# Reading a minibinder interface, substitution by substitution

The starting design is a 69-residue minibinder that sets two helices and an N-terminal loop against a YCII-related domain-containing protein from Gammaproteobacteria. All structures and outcomes here are computed predictions; none comes from an assay.

Target sequence: MKYMLLIYNNPEQQPAYGTPEFETMMAGFFAANEKMKSDGVLVDGESLKEPQTATSVRIKAGKTETMDGPFAETREYLGGYYVVDVPDEESAIKYAEMIPSATFGTIEVRAMMDYNPAG

Starting design: SHYFDLSKQKTPEDARAYAENFFAAYVRITNAFIEEDAGDEDAVRKYRQMIADAKERIGRELQEWLDAQ

Predicted starting complex, target first:
Amino acid sequence: MKYMLLIYNNPEQQPAYGTPEFETMMAGFFAANEKMKSDGVLVDGESLKEPQTATSVRIKAGKTETMDGPFAETREYLGGYYVVDVPDEESAIKYAEMIPSATFGTIEVRAMMDYNPAG
Amino acid sequence: SHYFDLSKQKTPEDARAYAENFFAAYVRITNAFIEEDAGDEDAVRKYRQMIADAKERIGRELQEWLDAQ
């Protein structure tokens, strides 16, 4: 079963760039990524640029509106994701716990819809 | 993108120190995984292979960065 691990970063809690703590955090991301690959469960994953680079889009009364920045105003911003193929939610949570953002932010674990179960 | 990223390093000395510190942190984290799975021979072998692969990849990326300076 596929689960998305949505990585939310908190800029106020993350180690600052250029510190030894930041390097340790990045090594932690590398280790989590390599573990998921070694276990054969990693389906997909991408990192996003900073939320200040985002554009939000909506259609209102038949007209496209765009706004600079991310849709949600929050302390934790979407920084990336993984897709893992694992037996159950408990397995997905164990991989999420390995990701440094579980400490410095939040990992949202969500089952993905399967529209083609027969393959 | 790369979690091991040399793009912000300015000098060969800084790049080597960054690579050394990054790999040392990776080894510490991966050894913690080994401790948690110490009774599982296959898992421990996989973790040790991960360390060996990371050493080779980090060394290659560092050398490529040095050659490009």
């Amino acid at each position: 079963m596929k689960y998305m691990l949505l990585i939310y970063n908190n800029p106020e809690q993350q180690p600052a760039y250029g510190t030894p703590e930041f390097e340790t955090m990045m090594a932690g991301f590398f280790a989590a990524n390599e573990k998921m690959k070694s276990d054969g469960v990693l389906v997909d994953g991408e990192s996003l640029k900073e939320p200040q680079t985002a554009t939000s889009v909506r259609i209102k009364a038949g007209k496209t509106e765009t706004m600079d920045g991310p849709f949600a105003e929050t302390r934790e911003y979407l920084g990336g994701y993984y897709v893992v193929d694992v037996p159950d939610e408990e397995s997905a949570i164990k991989y999420a716990e390995m990701i440094p953002s579980a400490t410095f932010g939040t990992i949202e674990v969500r089952a993905m819809m399967d529209y083609n179960p027969a393959g | 993108s790369h979690y091991f990223d040399l793009s912000k390093q300015k000098t060969p000395e800084d790049a080597r120190a960054y690579a050394e510190n990054f790999f040392a942190a990776y080894v510490r984290i991966t050894n913690a995984f080994i401790e948690e799975d110490a009774g599982d021979e296959d898992a421990v072998r996989k973790y040790r292979q991960m360390i060996a692969d990371a050493k080779e990849r980090i060394g290659r990326e560092l050398q490529e960065w040095l050659d490009a300076q």

The binder's first helix follows a target helix, with Y18 on target E23, F22 on target M26, A27 and F30, Y26 on target F30 and A31, and I29 on target A27. Further along, F33 reaches target M98. From the second helix, Y47 and M50 meet target K35, and M50 also touches target E34. In the loop, Y3 nestles beside target F29 and F30, and K8 rests on target Y17.

Substitutions are always in the binder. Each mutant is compared with its parent, the best design so far.

## 1. D14A

D14, in the first helix, has no lasting contact with the target. The mutant is predicted to match the parent. Alanine makes no lasting contact either, so this acidic side chain probably matters little to the interface. The parent stays.

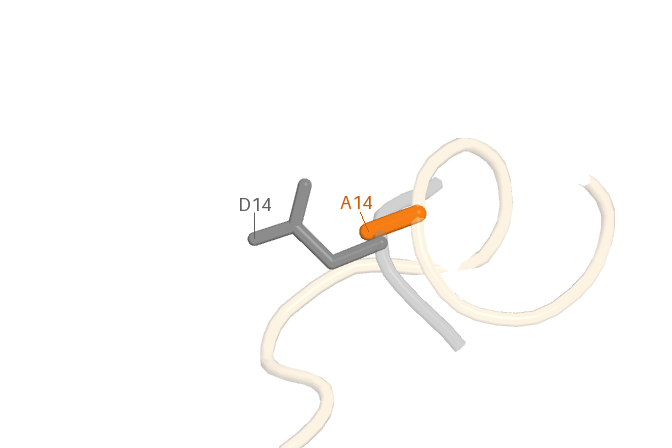
D14A, with the old side chain gray and the new one orange; target residues, blue in other close-ups, are too distant to be drawn. These views use one predicted model apiece and draw its polar contacts as dashes; some don't hold up in repeat predictions, and the text doesn't count them.

## 2. Y3F

Y3, in the loop, lies against target M26, F29, F30 and N33 and hydrogen-bonds to target Y82. The calculation places Y3F level with the parent. Phenylalanine loses the hydrogen bond but keeps the packing, which suggests that the ring matters more than the hydroxyl. Y3 is retained.

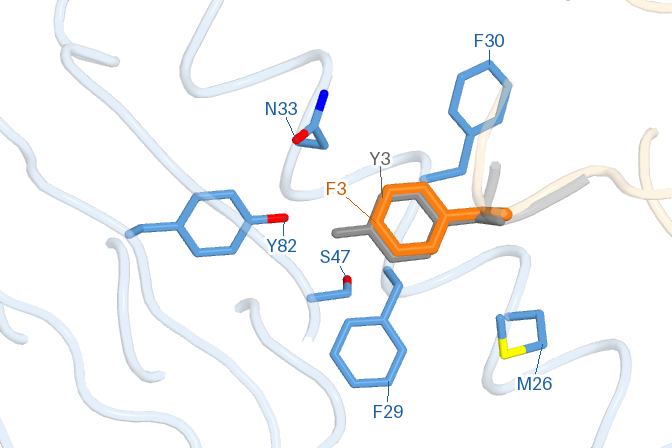
Y3F among target M26, F29, F30, N33 and Y82.

## 3. K8Y and Y26L

Loop residue K8 touches target Y17, while Y26 in the first helix covers target F30 and A31. Checked computationally, the pair looks like a large downgrade and is dropped.

Both new residues keep the old partners, and binder D37 gains a salt bridge to target K35, so the contacts do not explain the loss. Leucine may cover this surface less well than a flat ring, but either substitution could be responsible.

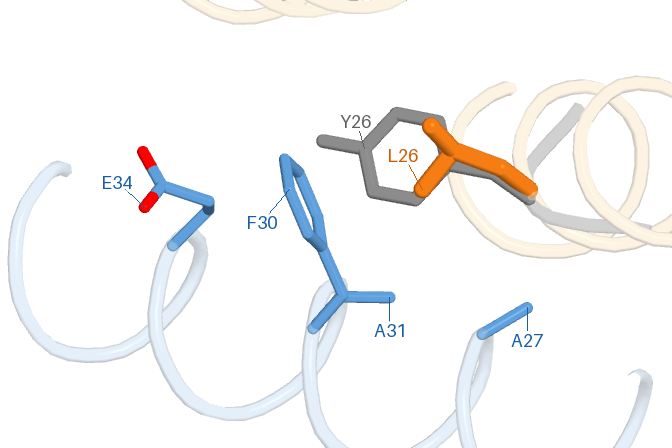
Y26L beside target A27, F30, A31 and E34.

## 4. F22E and K46N

F22 sits on the nonpolar patch of target M26, A27 and F30, while K46 in the second helix only grazes target S38. The predicted effect on binding is strongly unfavorable, and the parent stands.

No reliable bound arrangement emerges. Burying a carboxylate where a phenyl ring lay is a likely cause, since the charge must shed water and finds no partner, though K46N may contribute.

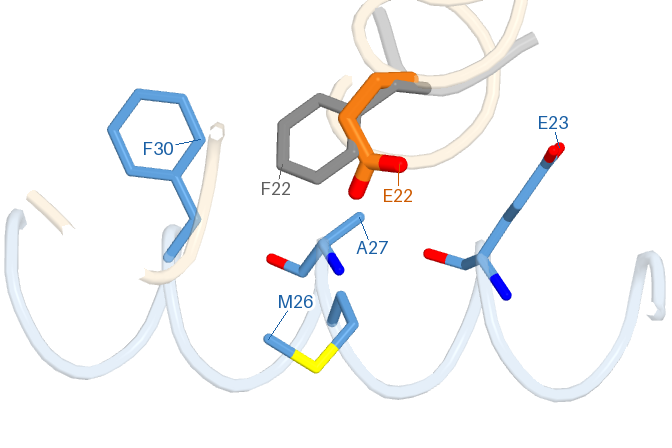
F22E with target E23, M26, A27 and F30.

## 5. F22E and I29M

Glutamate again replaces the ring lying on target M26, A27 and F30, now with methionine replacing I29, which touches target A27 two turns along. This mutant is predicted to underperform the parent by a wide margin and is discarded.

It too cannot be placed on the target with confidence. The shared F22E is the natural suspect, so we learn little about methionine.

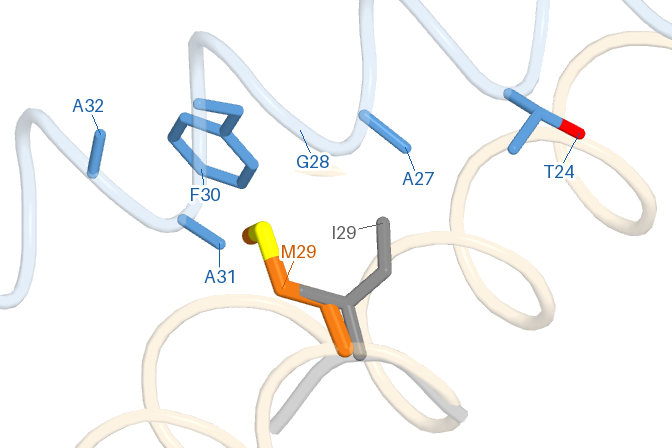
I29M, laid onto the parent's pose, near target T24, A27, G28 and A31.

## 6. H2D and R57K

H2, in the loop, makes no stable target contact, and R57 in the second helix just brushes target F30. Modelling places the mutant above the parent.

D2 also stays clear of the target, but K57 now rests against target F30. Lysine's flexible hydrocarbon stem may settle on that ring more readily than arginine does, although an indirect effect of H2D is possible. Both substitutions are carried forward in the new parent.

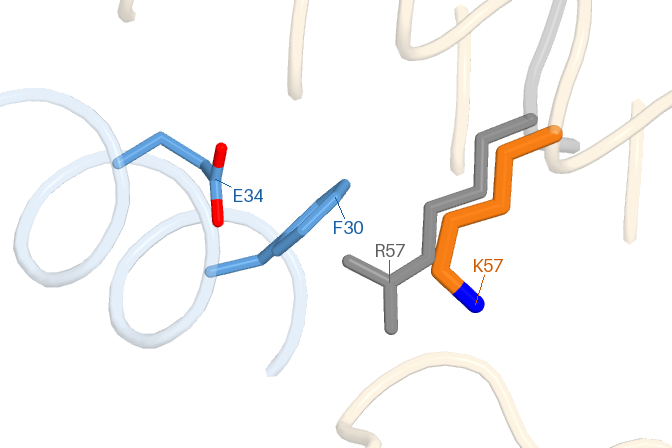
R57K next to target F30 and E34.

## 7. F22D and Y26H

F22 and Y26 lie a turn apart and share target F30, with F22 also on target M26 and A27, and Y26 on target A31. In silico, this looks like a severe downgrade, and neither substitution is kept.

The binder has no dependable position in the model. A short acid and a smaller, polar ring are plausibly poor partners for this hydrophobic surface.

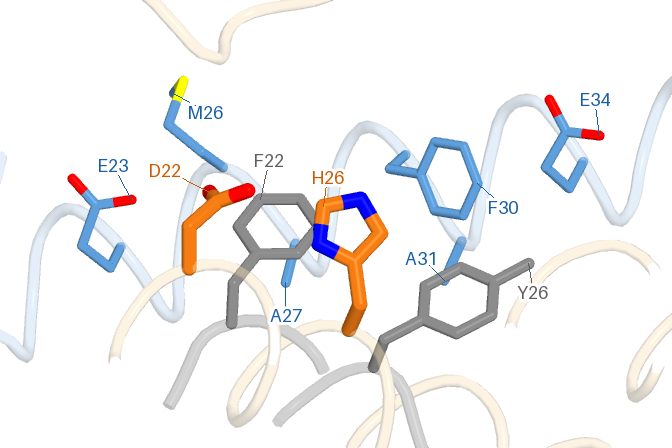
F22D and Y26H facing target M26, A27, F30 and A31.

## 8. F22D and Y26F

The same residues over target M26, A27, F30 and A31 change, but Y26 now loses only its hydroxyl. The computed effect is highly unfavorable for binding, leaving the parent in place.

Again there is no trustworthy model of the complex. Keeping a hydrophobic ring at position 26 does not rescue the mutant, which points toward aspartate at 22 without isolating it.

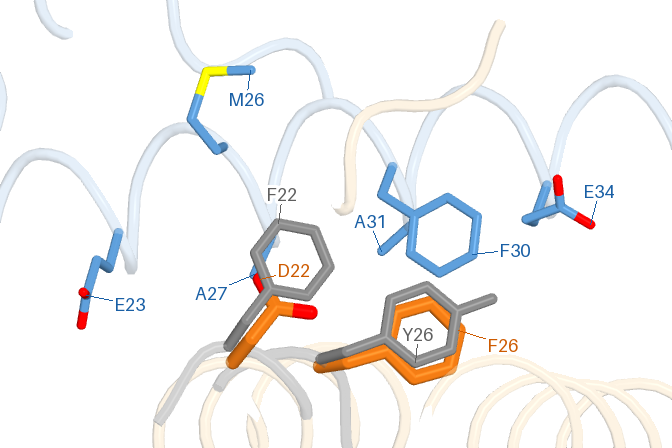
F22D and Y26F facing target M26, A27, F30 and A31.

## 9. Y18H and A25L

In the first helix, Y18 leans on target E23 and A25 on target T24. The pair is expected to match the parent and is not adopted.

H18 only skims target E23, while L25 now packs against it, so one contact may replace the other. Binder K57 gains a salt bridge to target E34 but also nears the positive target K37, and these effects may cancel too.

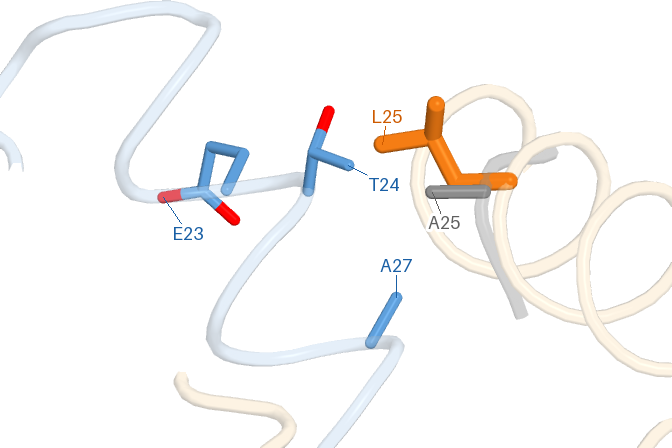
A25L near target E23, T24 and A27.

## 10. F22Y and I29F

F22 contacts target M26, A27 and F30, and in the current parent I29 contacts target A27 and A31. The prediction puts this mutant below the parent, which is retained.

Y22 keeps the same partners, and the new phenylalanine spreads over target T24, A27, G28 and A31. However, binder Y3 loses its hydrogen bond to target Y82, and binder M50 leaves target S38. Added bulk at either site may shift the binder, so a local gain in contact need not improve the whole interface.

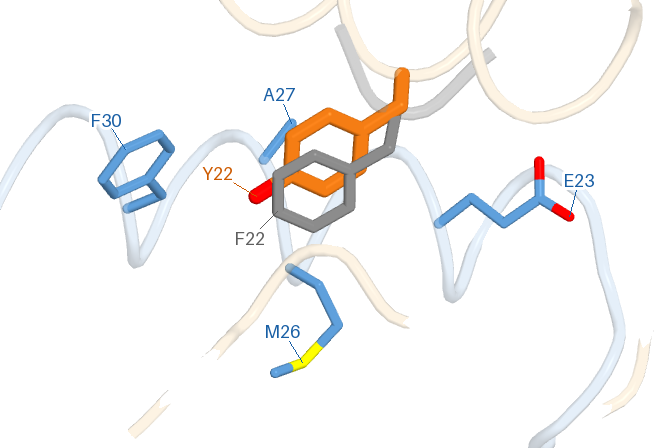
F22Y against target E23, M26, A27 and F30.

## 11. F33Q

F33, late in the first helix, touches target A31 and K35 in this parent. Checked by computation, F33Q looks like a wash, so phenylalanine stays.

Glutamine holds no steady contact, and binder K46 comes near the like-charged target K35. Since losing the ring costs so little, phenylalanine probably contributes only modestly here.

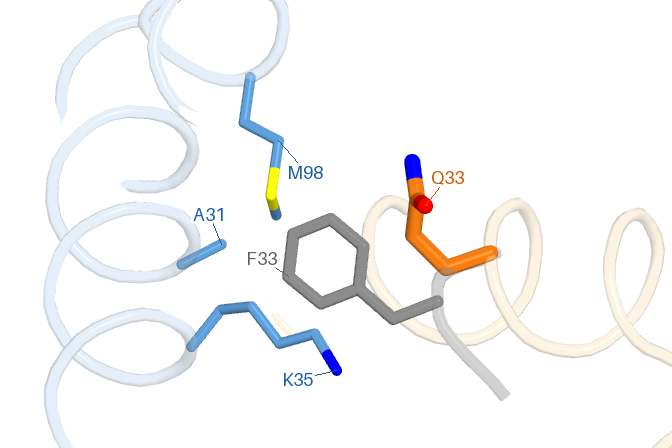
F33Q with target A31, K35 and M98.

## 12. Y3V and F33D

Y3 fits among target M26, F29, F30 and N33 and bonds to target Y82, while F33 meets target A31 and K35. The predicted effect on binding is very unfavorable, and the pair is set aside.

The model finds no convincing placement. Because position 3 accepts phenylalanine and position 33 accepts glutamine, losing the loop's ring is a plausible cause. Aspartate, however, is charged and a poor helix former, so it may add its own cost.

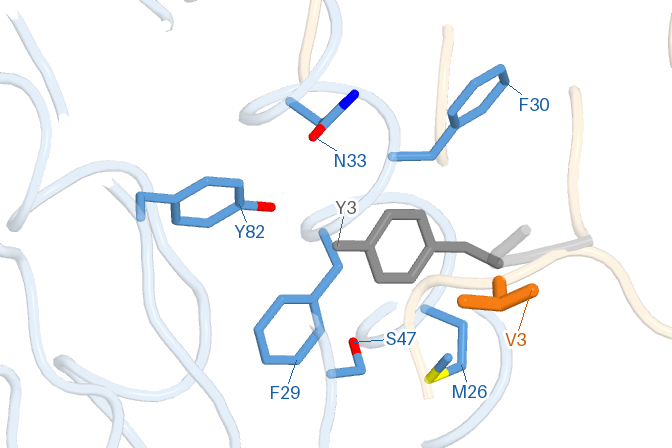
Y3V, laid onto the parent's pose, among target M26, F29, F30, N33 and Y82.

## 13. F22V and Y26V

Valines replace both rings that cover target M26, A27, F30 and A31. The mutant is predicted to fall far short of the parent and goes no further.

Its bound position is uncertain. Valine is nonpolar, so hydrophobicity alone seems insufficient. Its short, branched side chain probably cannot reach as the rings do, and it also favors helices less.

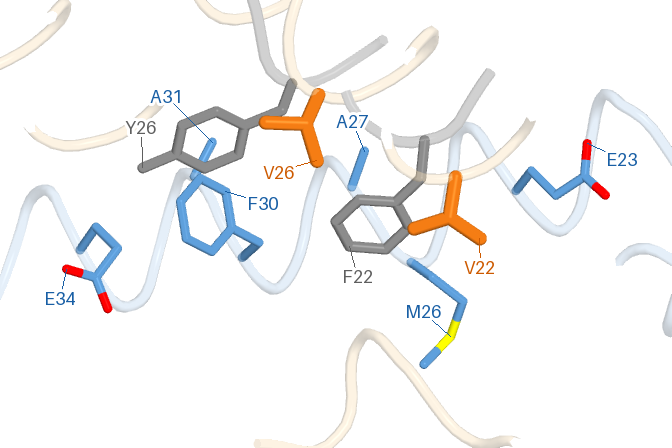
F22V and Y26V opposite target M26, A27, F30 and A31.

## 14. K8L and I29H

K8 lies on target Y17, and I29 on target A27 and A31. The calculation ranks the mutant level with the parent, which stays.

L8 still touches target Y17. H29 contacts target G28 and hydrogen-bonds to the backbone of target T24, perhaps making up for the lost alanine contacts. Tolerance at position 8 also hints that Y26L is the costlier substitution in mutant 3, though leucine and tyrosine need not behave alike at 8.

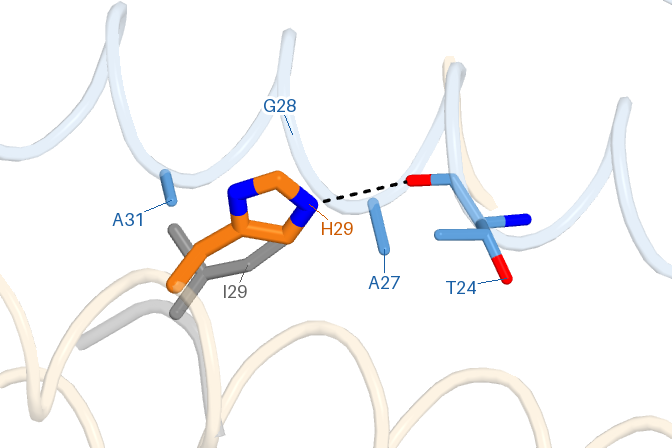
I29H beside target T24, A27, G28 and A31.

## 15. I29P

Here I29 changes alone, within the first helix and over target A27 and A31. In the model, this looks like a downgrade, and isoleucine is kept.

Proline holds on to target A31 but loses target A27, while binder Y26 gains contact with target E34. Histidine also leaves target A27 without an evident penalty, so the likelier cause is the backbone: proline lacks the amide hydrogen that a regular helix needs.

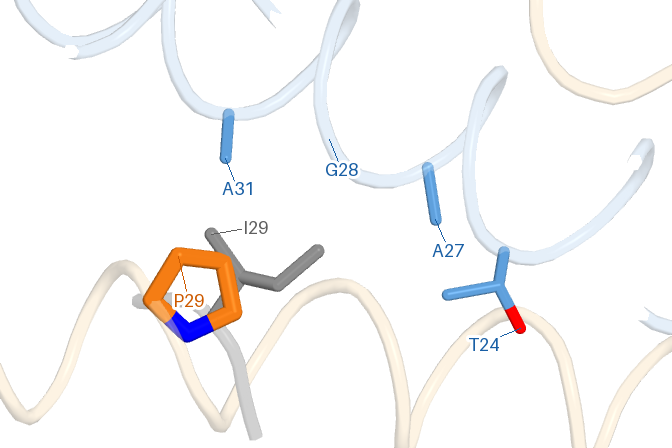
I29P beside target T24, A27, G28 and A31.

## 16. F33W

Tryptophan replaces the phenyl ring resting on target A31 and K35. The predicted effect is favorable for binding, and the substitution is carried forward.

W33 keeps target A31 and reaches target M98 in place of K35. Its larger ring probably bridges these nonpolar side chains better. That fits the neutral F33Q, since a position that contributes little can still have room to contribute more.

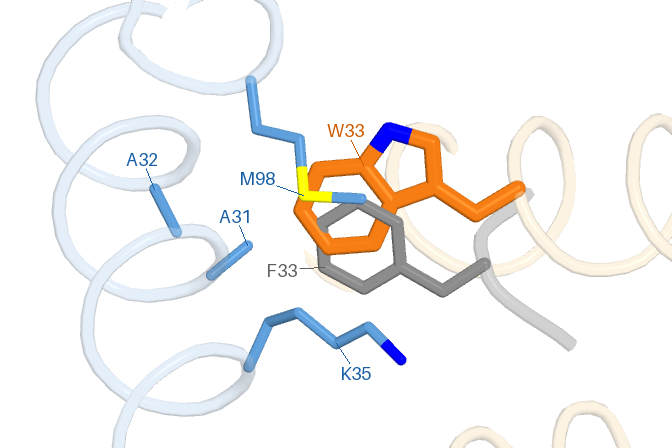
F33W with target A31, A32, K35 and M98.

## The resulting design and what the target wants

The best design carries H2D, R57K and F33W. It is predicted to bind far better than the start, with a confidently modelled interface.

Final sequence: SDYFDLSKQKTPEDARAYAENFFAAYVRITNAWIEEDAGDEDAVRKYRQMIADAKEKIGRELQEWLDAQ

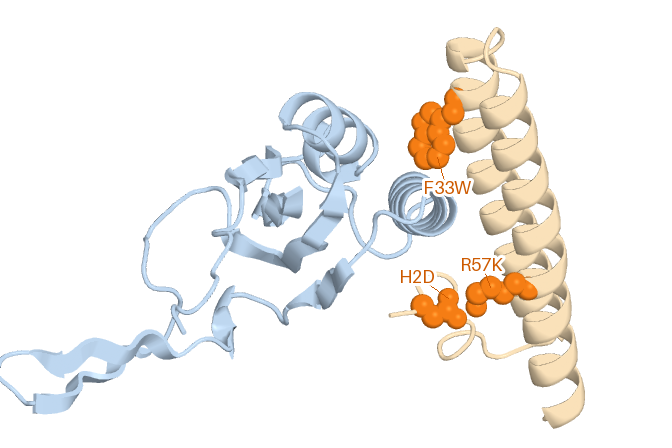
The final complex, with the target pale blue, the binder pale orange and side chains that differ from the start as orange spheres.

The predictions favor aromatic rings at binder positions 3, 22 and 26, gathered around target F30 and its nonpolar neighbors. Tyrosine or phenylalanine serves at 3. F22 and Y26 are best kept, although neither is ever changed alone. Tryptophan is favored at 33, reaching target A31 and M98, and K57 on target F30 is favored in combination with D2. In the final model, binder Y47 and M50 also pack around target K35, and binder K46 forms a salt bridge with target D39.

Binder positions 8, 14, 18 and 25 appear more forgiving, and 29 accommodates isoleucine or histidine. The predictions disfavor proline at 29 and, on the evidence of paired substitutions, an acid at 22, small aliphatic residues in place of the central rings, and extra bulk at 22 and 29 together.